The binder covered a sheet of strands and the flank of a neighbouring helix on the S4 RNA-binding domain of tyrosine--tRNA ligase from Levilactobacillus brevis, a surface of exposed hydrophobic side chains bordered by charged ones. The binder was a nanobody, numbered here sequentially along its chain and not by an antibody scheme. All structures and binding effects described were computed, not measured.

Target sequence: TNIVELLTETAIEPSRRQAREDITNGAITINGERCTDTDAQLNPKTNFSGKFMVIRRGKKNYFLAKVK

Starting nanobody: QVQLVESGGGLVQAGGSLRLACIASGRTFSNYIMAWFRQAPGKEREFVAAIDWSDGDTYYGESVKGRFTISRDNAKNTVYLQMNRLKPEDTAVYFCAADRRSSSDVVTIVNAAFWGQGTQVTVSS

Here is the predicted structure of the unmutated complex.
């Protein structure tokens, strides 16, 4: 799943534009690692112990994304 | 409004156990996720564990999987974190957090609107 799509479909970001801006500015971490590539693909098996990921937006906004 | 209060921290020897409690007040949590995070000095806040109240699913950070157990007590509106086989690396301030579960495809723990003040856990070698 593309990171911009994930962030907007989950409403973590209000729009694709805001999502790209926040990613490029380094405001997004995935499982504690900063993600700055707006084309990044998120692989549940690699990044989530097969079940979930923890996303931080900005300084204190944490989200748990459950993988179906 | 939700208030979260952590307790149960303290000093413990490596290999020992502690049980943290997070008491929530202000409303019913049937559609909430409750989570524990921790932060050691000089490090970013790290996810520890979470429990989804709606289905009882639990989620664990890789560094604590197999050693920590998250559970809940609906009657007391309380979430517990049982910490076993503690290591010096587990030393941190532990924070409880909560937010409403969103969307059927993604379960969310939303921004710091409902965070506790933290409880210190220190594991000596």

In the starting design, the first reference, framework residues Phe37, Arg45 and Trp115 lay against target Tyr62. Binder Phe47 covered target Phe52, Val54 and Leu64, and binder Glu44 paired with target Arg56. From CDR2, Asp55 and Asp57 formed salt bridges with target Lys66, while CDR3 reached target Phe63 and Lys68.

Trial 1 combined p.Thr108Gly, p.Ile109Ala and p.Ala112Leu in CDR3 and ranked level with the reference. Binder residue 109 moved from target Phe63 to Thr10, Ile12 and Ala65, while Gly108 remained marginal. Leu112 exchanged alanine's contact with target Lys60 for packing on Leu64 and a backbone hydrogen bond with Tyr62. The new contacts brought no net gain, and nothing was kept.

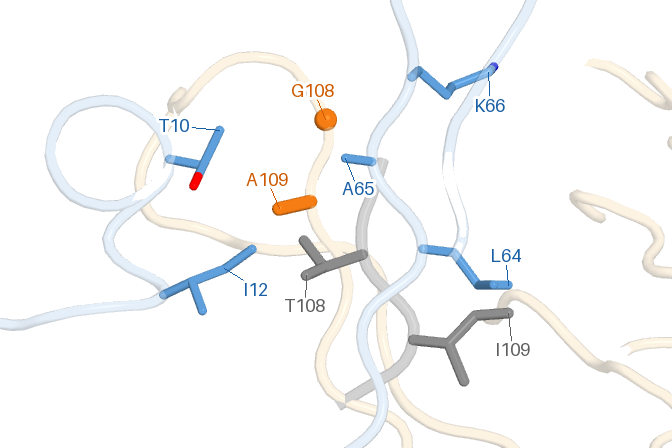
Mutations p.Ile109Ala and p.Thr108Gly by target Thr10, Ile12 and Leu64 to Lys66, with the old binder overlaid on the new pose, old side chains gray, new ones orange and target residues blue. Here and below, any dashes link polar atoms that lie close in one sampled model; the text follows the consensus of the predictions, so the two can differ.

Trial 2 tested p.Val106Leu alone, and predicted affinity was essentially unchanged. Valine had only grazed target Lys66, whereas the longer leucine reached Thr1 and made a backbone hydrogen bond with Lys68. This was not enough to replace the reference.

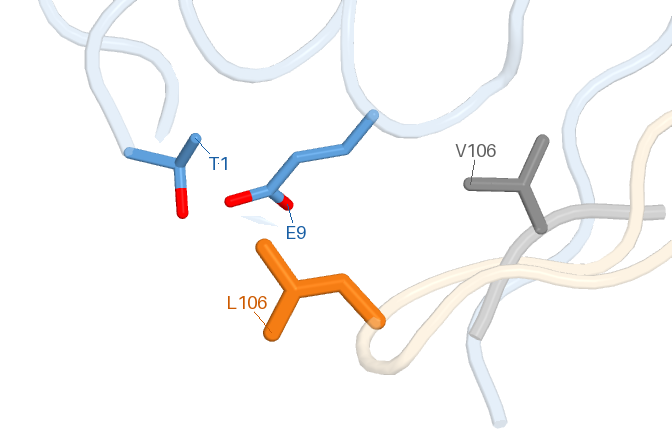
Mutation p.Val106Leu near target Thr1 and Glu9, with the old binder overlaid.

In trial 3, p.Val106Leu came together with p.Ala112Leu, and predicted affinity rose. Leu106 again met target Thr1. Leu112 lay against target Tyr62 and Leu64 and bonded to the Tyr62 backbone, and binder Phe37 gained target Val54. Neither leucine had raised the ranking in its earlier setting, so they may have worked by securing two parts of CDR3 at once. This design became the reference.

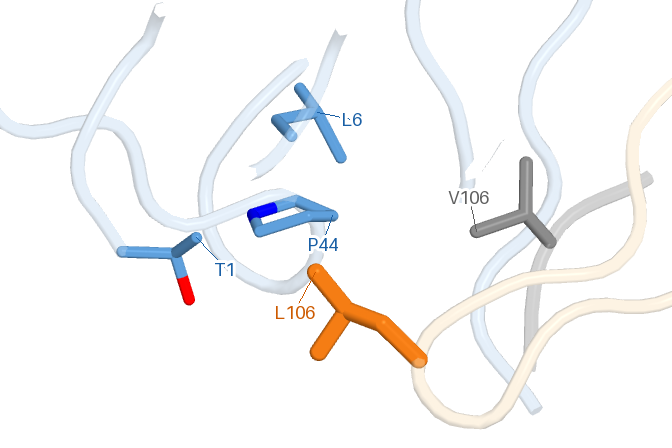
Mutation p.Val106Leu with target Thr1, Leu6 and Pro44, the old binder overlaid.

Trial 4, p.Ser104Gln, left the ranking about where it was. Glutamine kept serine's hydrogen bond to target Lys68, as expected of a bond involving backbone, and binder Val107 slipped off target Lys66. The mutation was set aside.

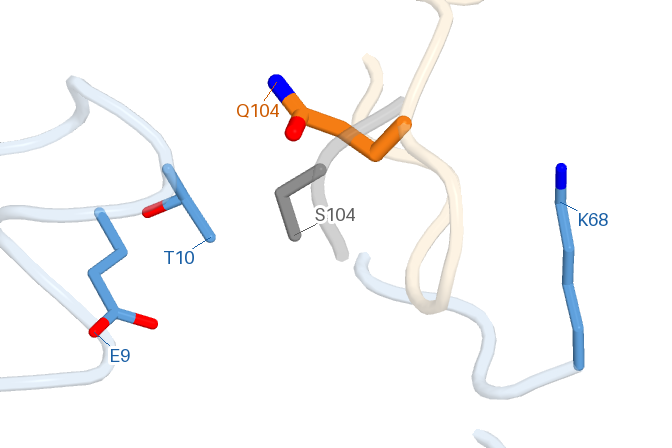
Mutation p.Ser104Gln beside target Glu9, Thr10 and Lys68.

With p.Ile33Val and p.Ala35Phe in CDR1 and p.Tyr59Gly in CDR2, trial 5 ranked lower. Val33 settled on target Leu64, but bulky Phe35 only brushed Val54. Glycine gave up the tyrosine's packing on target Phe52 and Lys66 and its hydrogen bond to that lysine. The pose shifted, and binder Phe47 also left Phe52. Uncovering this aromatic residue was a plausible cost, though the mutations were not separated.

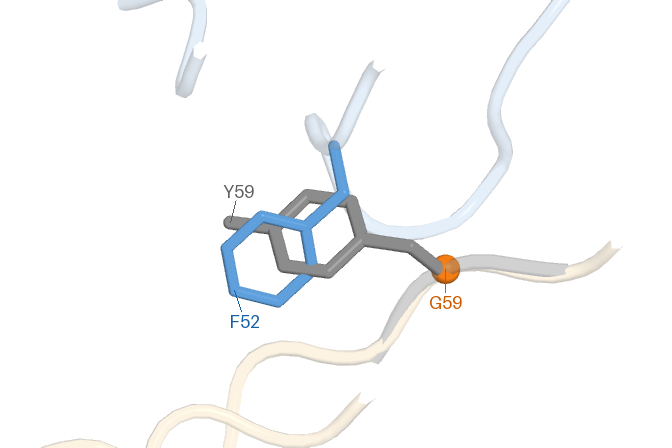
Mutation p.Tyr59Gly opposite target Phe52, with the old binder overlaid.

Predicted affinity fell in trial 6, which paired p.Ala50Ile with p.Leu106Gln. In CDR2, Ile50 pressed on target Phe52 and Leu64, which alanine had scarcely reached. Gln106 made a backbone bond with target Lys68 but lost the packing on Thr1. Crowding at 50 or the loss of a hydrophobic side chain at 106 could have been responsible.

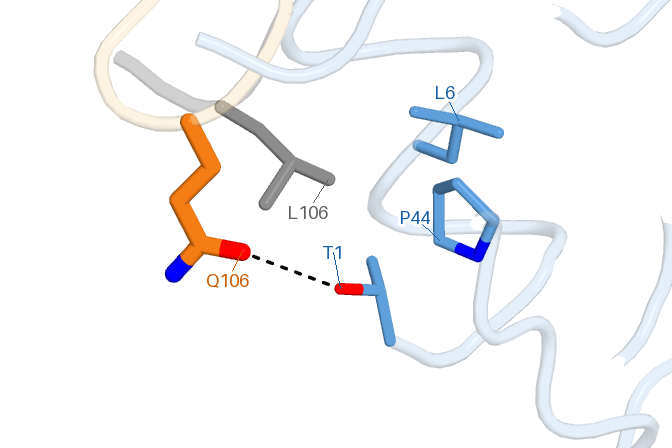
Mutation p.Leu106Gln near target Thr1, Leu6 and Pro44.

Trial 7 introduced p.Ala35Gly, p.Asp57Leu and p.Ser103Arg and ranked far lower. Previously, Asp57 had paired with target Lys66, while Ala35 and Ser103 sat at the fringes of target Leu64 and Lys68. Removing an acid and adding a base near lysines may have been unfavorable, but the variant could not be placed reliably, so its contacts offered no explanation.

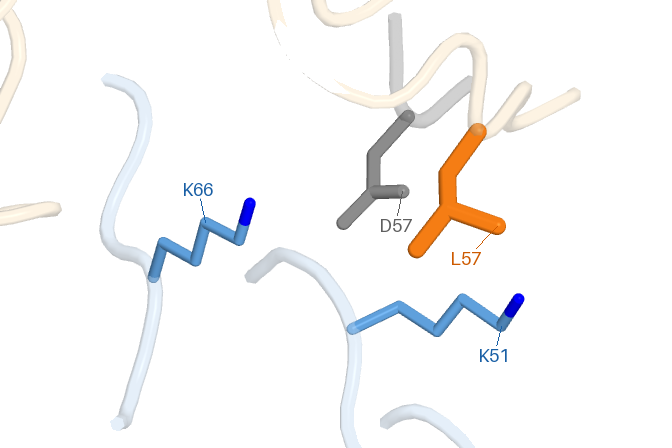
Mutation p.Asp57Leu with target Lys51 and Lys66.

For trial 8, p.Asp52Glu, p.Ser103Asn and p.Ser104Pro lowered predicted affinity. Glu52 preserved the aspartate's salt bridge to target Lys66, but binder Asp55 lost its own, perhaps displaced by the longer acid. Neither Asn103 nor Pro104 held a stable contact, and the hydrogen bond from 104 to target Lys68 disappeared.

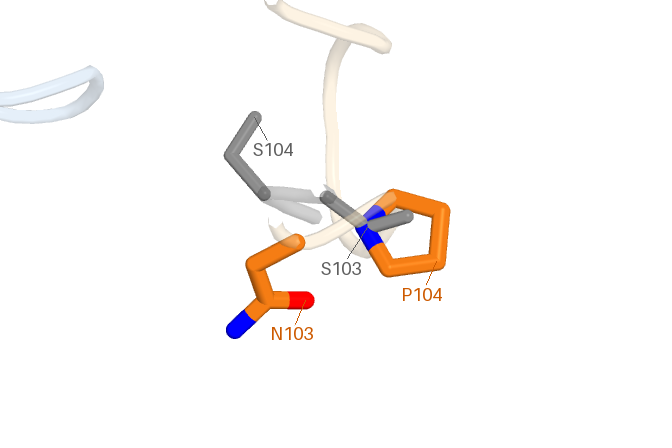
Mutations p.Ser104Pro and p.Ser103Asn with the old binder overlaid and no target residue close enough to draw.

Trial 9, with p.Leu106Phe and p.Val107Ile, ranked much like the reference. Phe106 traded packing on target Thr1 for a backbone bond with Lys68. Ile107 stayed on target Ala65 and exchanged Lys66 for Phe48. The larger hydrophobic pair seemed tolerated without benefit and was not kept.

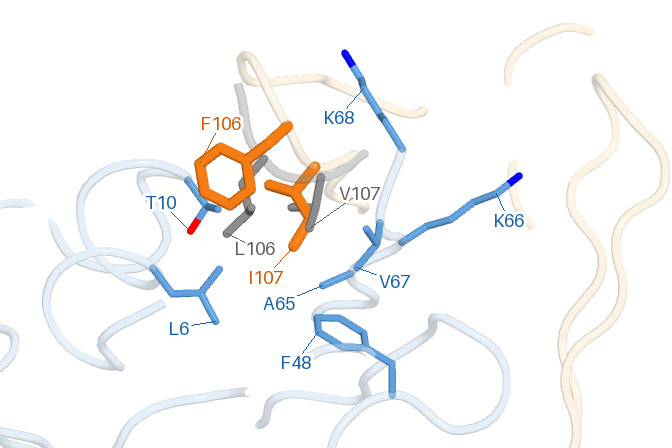
Mutations p.Val107Ile and p.Leu106Phe among target Leu6, Thr10, Phe48 and Ala65 to Lys68.

The mutations of trial 10 were p.Thr108Gln, p.Ile109Lys and p.Val110Ile, and predicted affinity dropped. Residues 108 and 110 kept their backbone bonds with target Lys66 and Leu64 and added side-chain packing. Lys109, replacing an isoleucine on target Thr10 and Ala65, lay against Thr10, Ile12 and Phe63. A charge in that largely nonpolar site may have outweighed the added contact.

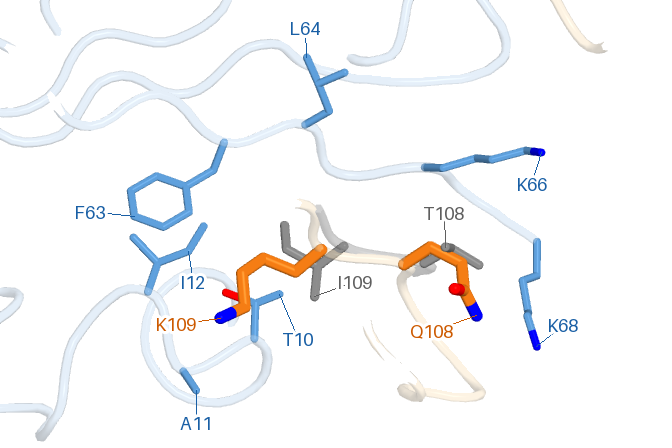
Mutations p.Ile109Lys and p.Thr108Gln with target Thr10, Ile12, Phe63, Lys66 and Lys68.

Trial 11 brought in p.Arg101Leu, p.Ser104Asp and p.Val107Lys, and the design ranked lower. Leu101 removed a positive charge from beside target Lys66 but found no lasting contact. Asp104 lost the hydrogen bond to target Lys68, and Lys107 made only glancing contacts where valine had rested on Ala65 and Lys66. Binder Tyr59 also let go of that lysine. These losses probably exceeded any relief of repulsion.

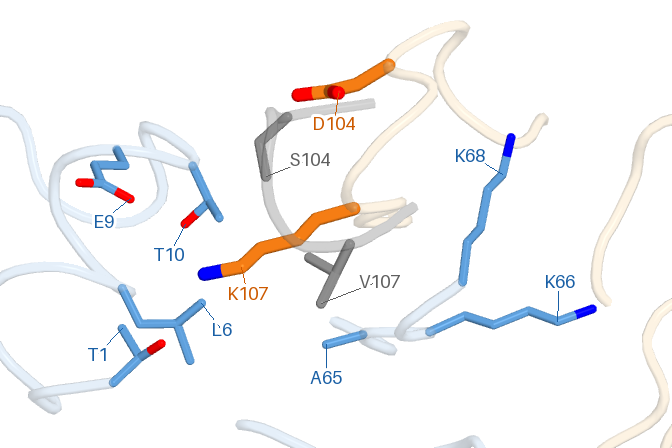
Mutations p.Val107Lys and p.Ser104Asp near target Leu6, Glu9, Lys66 and Lys68.

In trial 12, predicted affinity declined with p.Ser104Gly and p.Thr108Leu. Leu108 retained the backbone bond with target Lys66 and packed against it, while binder Val107 lost that contact. Gly104 came away from target Lys68, possibly because glycine made the loop more flexible. The reference was still the design from trial 3.

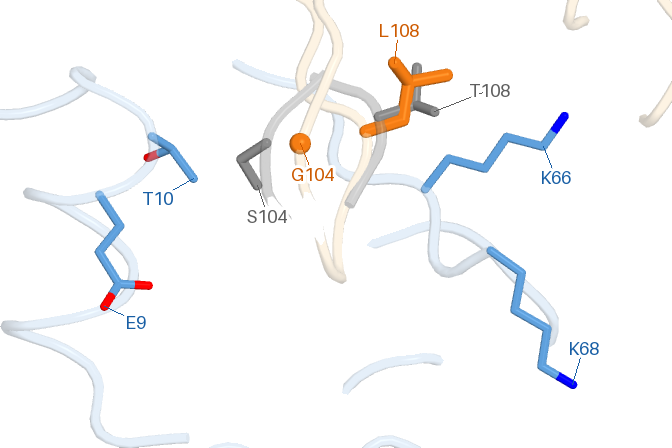
Mutations p.Thr108Leu and p.Ser104Gly by target Glu9, Thr10, Lys66 and Lys68.

Trial 13 made the single mutation p.Val107Ala and ranked higher. Alanine gave up valine's packing on target Ala65 and Lys66 and touched its surroundings only lightly. However, binder Leu106 now lay against Glu5 and Leu6 of the target helix, and binder Ser103 hydrogen-bonded to target Lys68. The smaller side chain apparently let its neighbours seat better, even as the salt bridge from binder Asp57 to target Lys66 was lost. This became the reference.

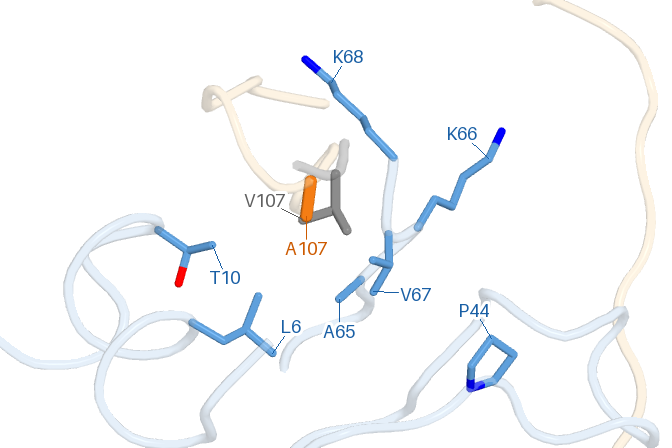
Mutation p.Val107Ala among target Leu6, Thr10 and Ala65 to Lys68.

Predicted affinity rose in trial 14, which added p.Ile33Met, p.Ile109Val and p.Asn111Pro. Met33 kept isoleucine's contact with target Leu64 and extended to Lys66. Val109 stayed on target Thr10 and exchanged Ala65 for Ile12 and Phe63. Pro111 rested on Phe63 as asparagine had, and may have stiffened the loop. The gain came although binder Phe47 left target Leu64 and binder Asp105 approached the like-charged target Glu9. All three mutations entered the reference, their individual shares unknown.

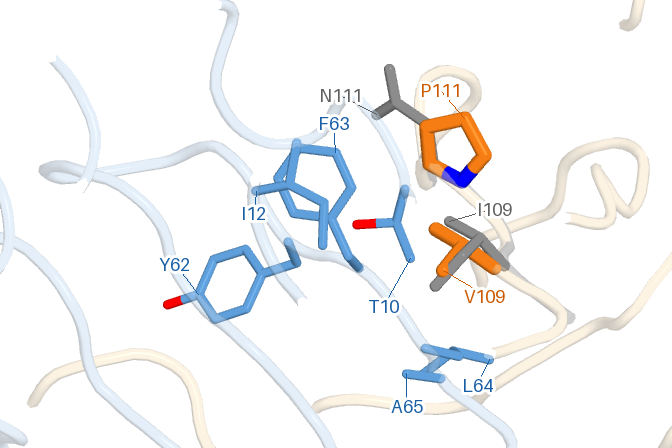
Mutations p.Ile109Val and p.Asn111Pro with target Thr10, Ile12 and Tyr62 to Ala65.

Trial 15 applied p.Ala50Leu, p.Pro111Leu and p.Leu112Arg, and predicted affinity fell sharply. Leu50 packed on target Phe52 and Leu64, but binder Met33 lost Leu64 and Lys66, suggesting competition for space. Leu111 no longer covered target Phe63, and Arg112 lost both the backbone bond with Tyr62 and the packing on Tyr62 and Leu64. The end of CDR3 seemed to have lost its hold on the strand.

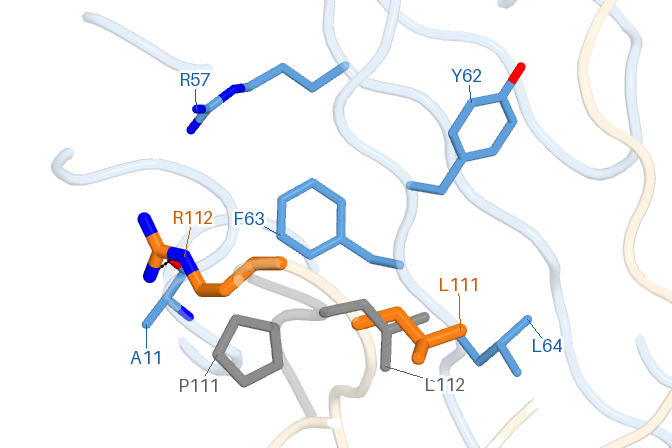
Mutations p.Leu112Arg and p.Pro111Leu near target Arg57 and Tyr62 to Leu64, with the old binder overlaid.

Trial 16, combining p.Leu106Val and p.Leu112Gly, ranked far lower. Val106 met target Thr10 in place of Glu5, Leu6 and Glu9 and lost the backbone bond with Lys68. Gly112 kept no steady hold on the target, and the pose shifted. This fitted the reading that the two leucines anchored CDR3, without showing which mattered more.

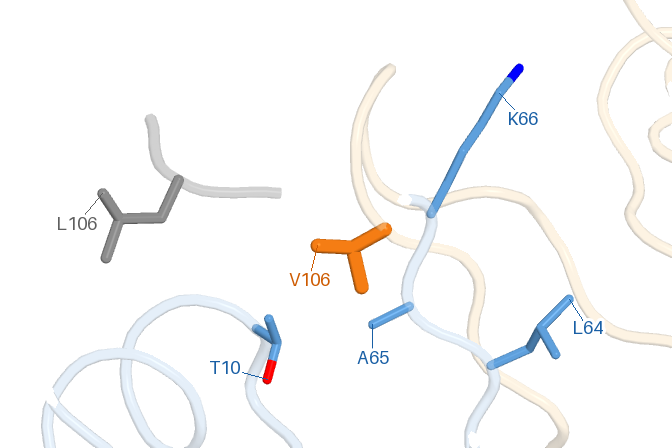
Mutation p.Leu106Val with target Thr10 and Leu64 to Lys66, the old binder overlaid.

The best design overall was that of trial 14, carrying p.Ile33Met, p.Val106Leu, p.Val107Ala, p.Ile109Val, p.Asn111Pro and p.Ala112Leu. It ranked far higher than the start, with moderate confidence in its predicted interface.

Final nanobody: QVQLVESGGGLVQAGGSLRLACIASGRTFSNYMMAWFRQAPGKEREFVAAIDWSDGDTYYGESVKGRFTISRDNAKNTVYLQMNRLKPEDTAVYFCAADRRSSSDLATVVPLAFWGQGTQVTVSS

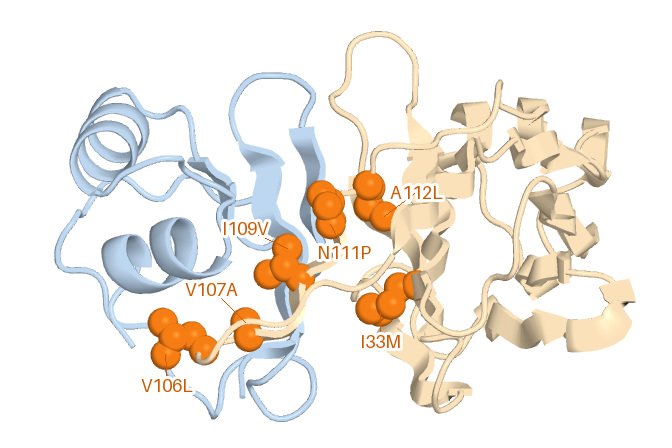
The whole final complex, with the target pale blue, the binder pale orange and side chains that differ from the start as orange spheres.

The predictions favored a CDR3 running along the target's edge strand, with backbone bonds from binder residues 112, 110, 108 and 106 to target Tyr62, Leu64, Lys66 and Lys68. They favored leucine at 106 against the helix and at 112 over target Tyr62 and Leu64, a small alanine at 107, and, as a group, Val109 and Pro111 on target Phe63 with Met33 on Leu64. The best design also kept binder aromatics at 37, 47, 59 and 115 over target Phe52, Val54 and Tyr62, aspartates at 52 and 55 for target Lys66, and Glu44 for target Arg56. The changes to avoid, all seen only in combinations that ranked lower, were positive charges at binder 107, 109 or 112, bulk at 50, glycine at 59 or 112, and replacements at 104 that broke its bond to target Lys68.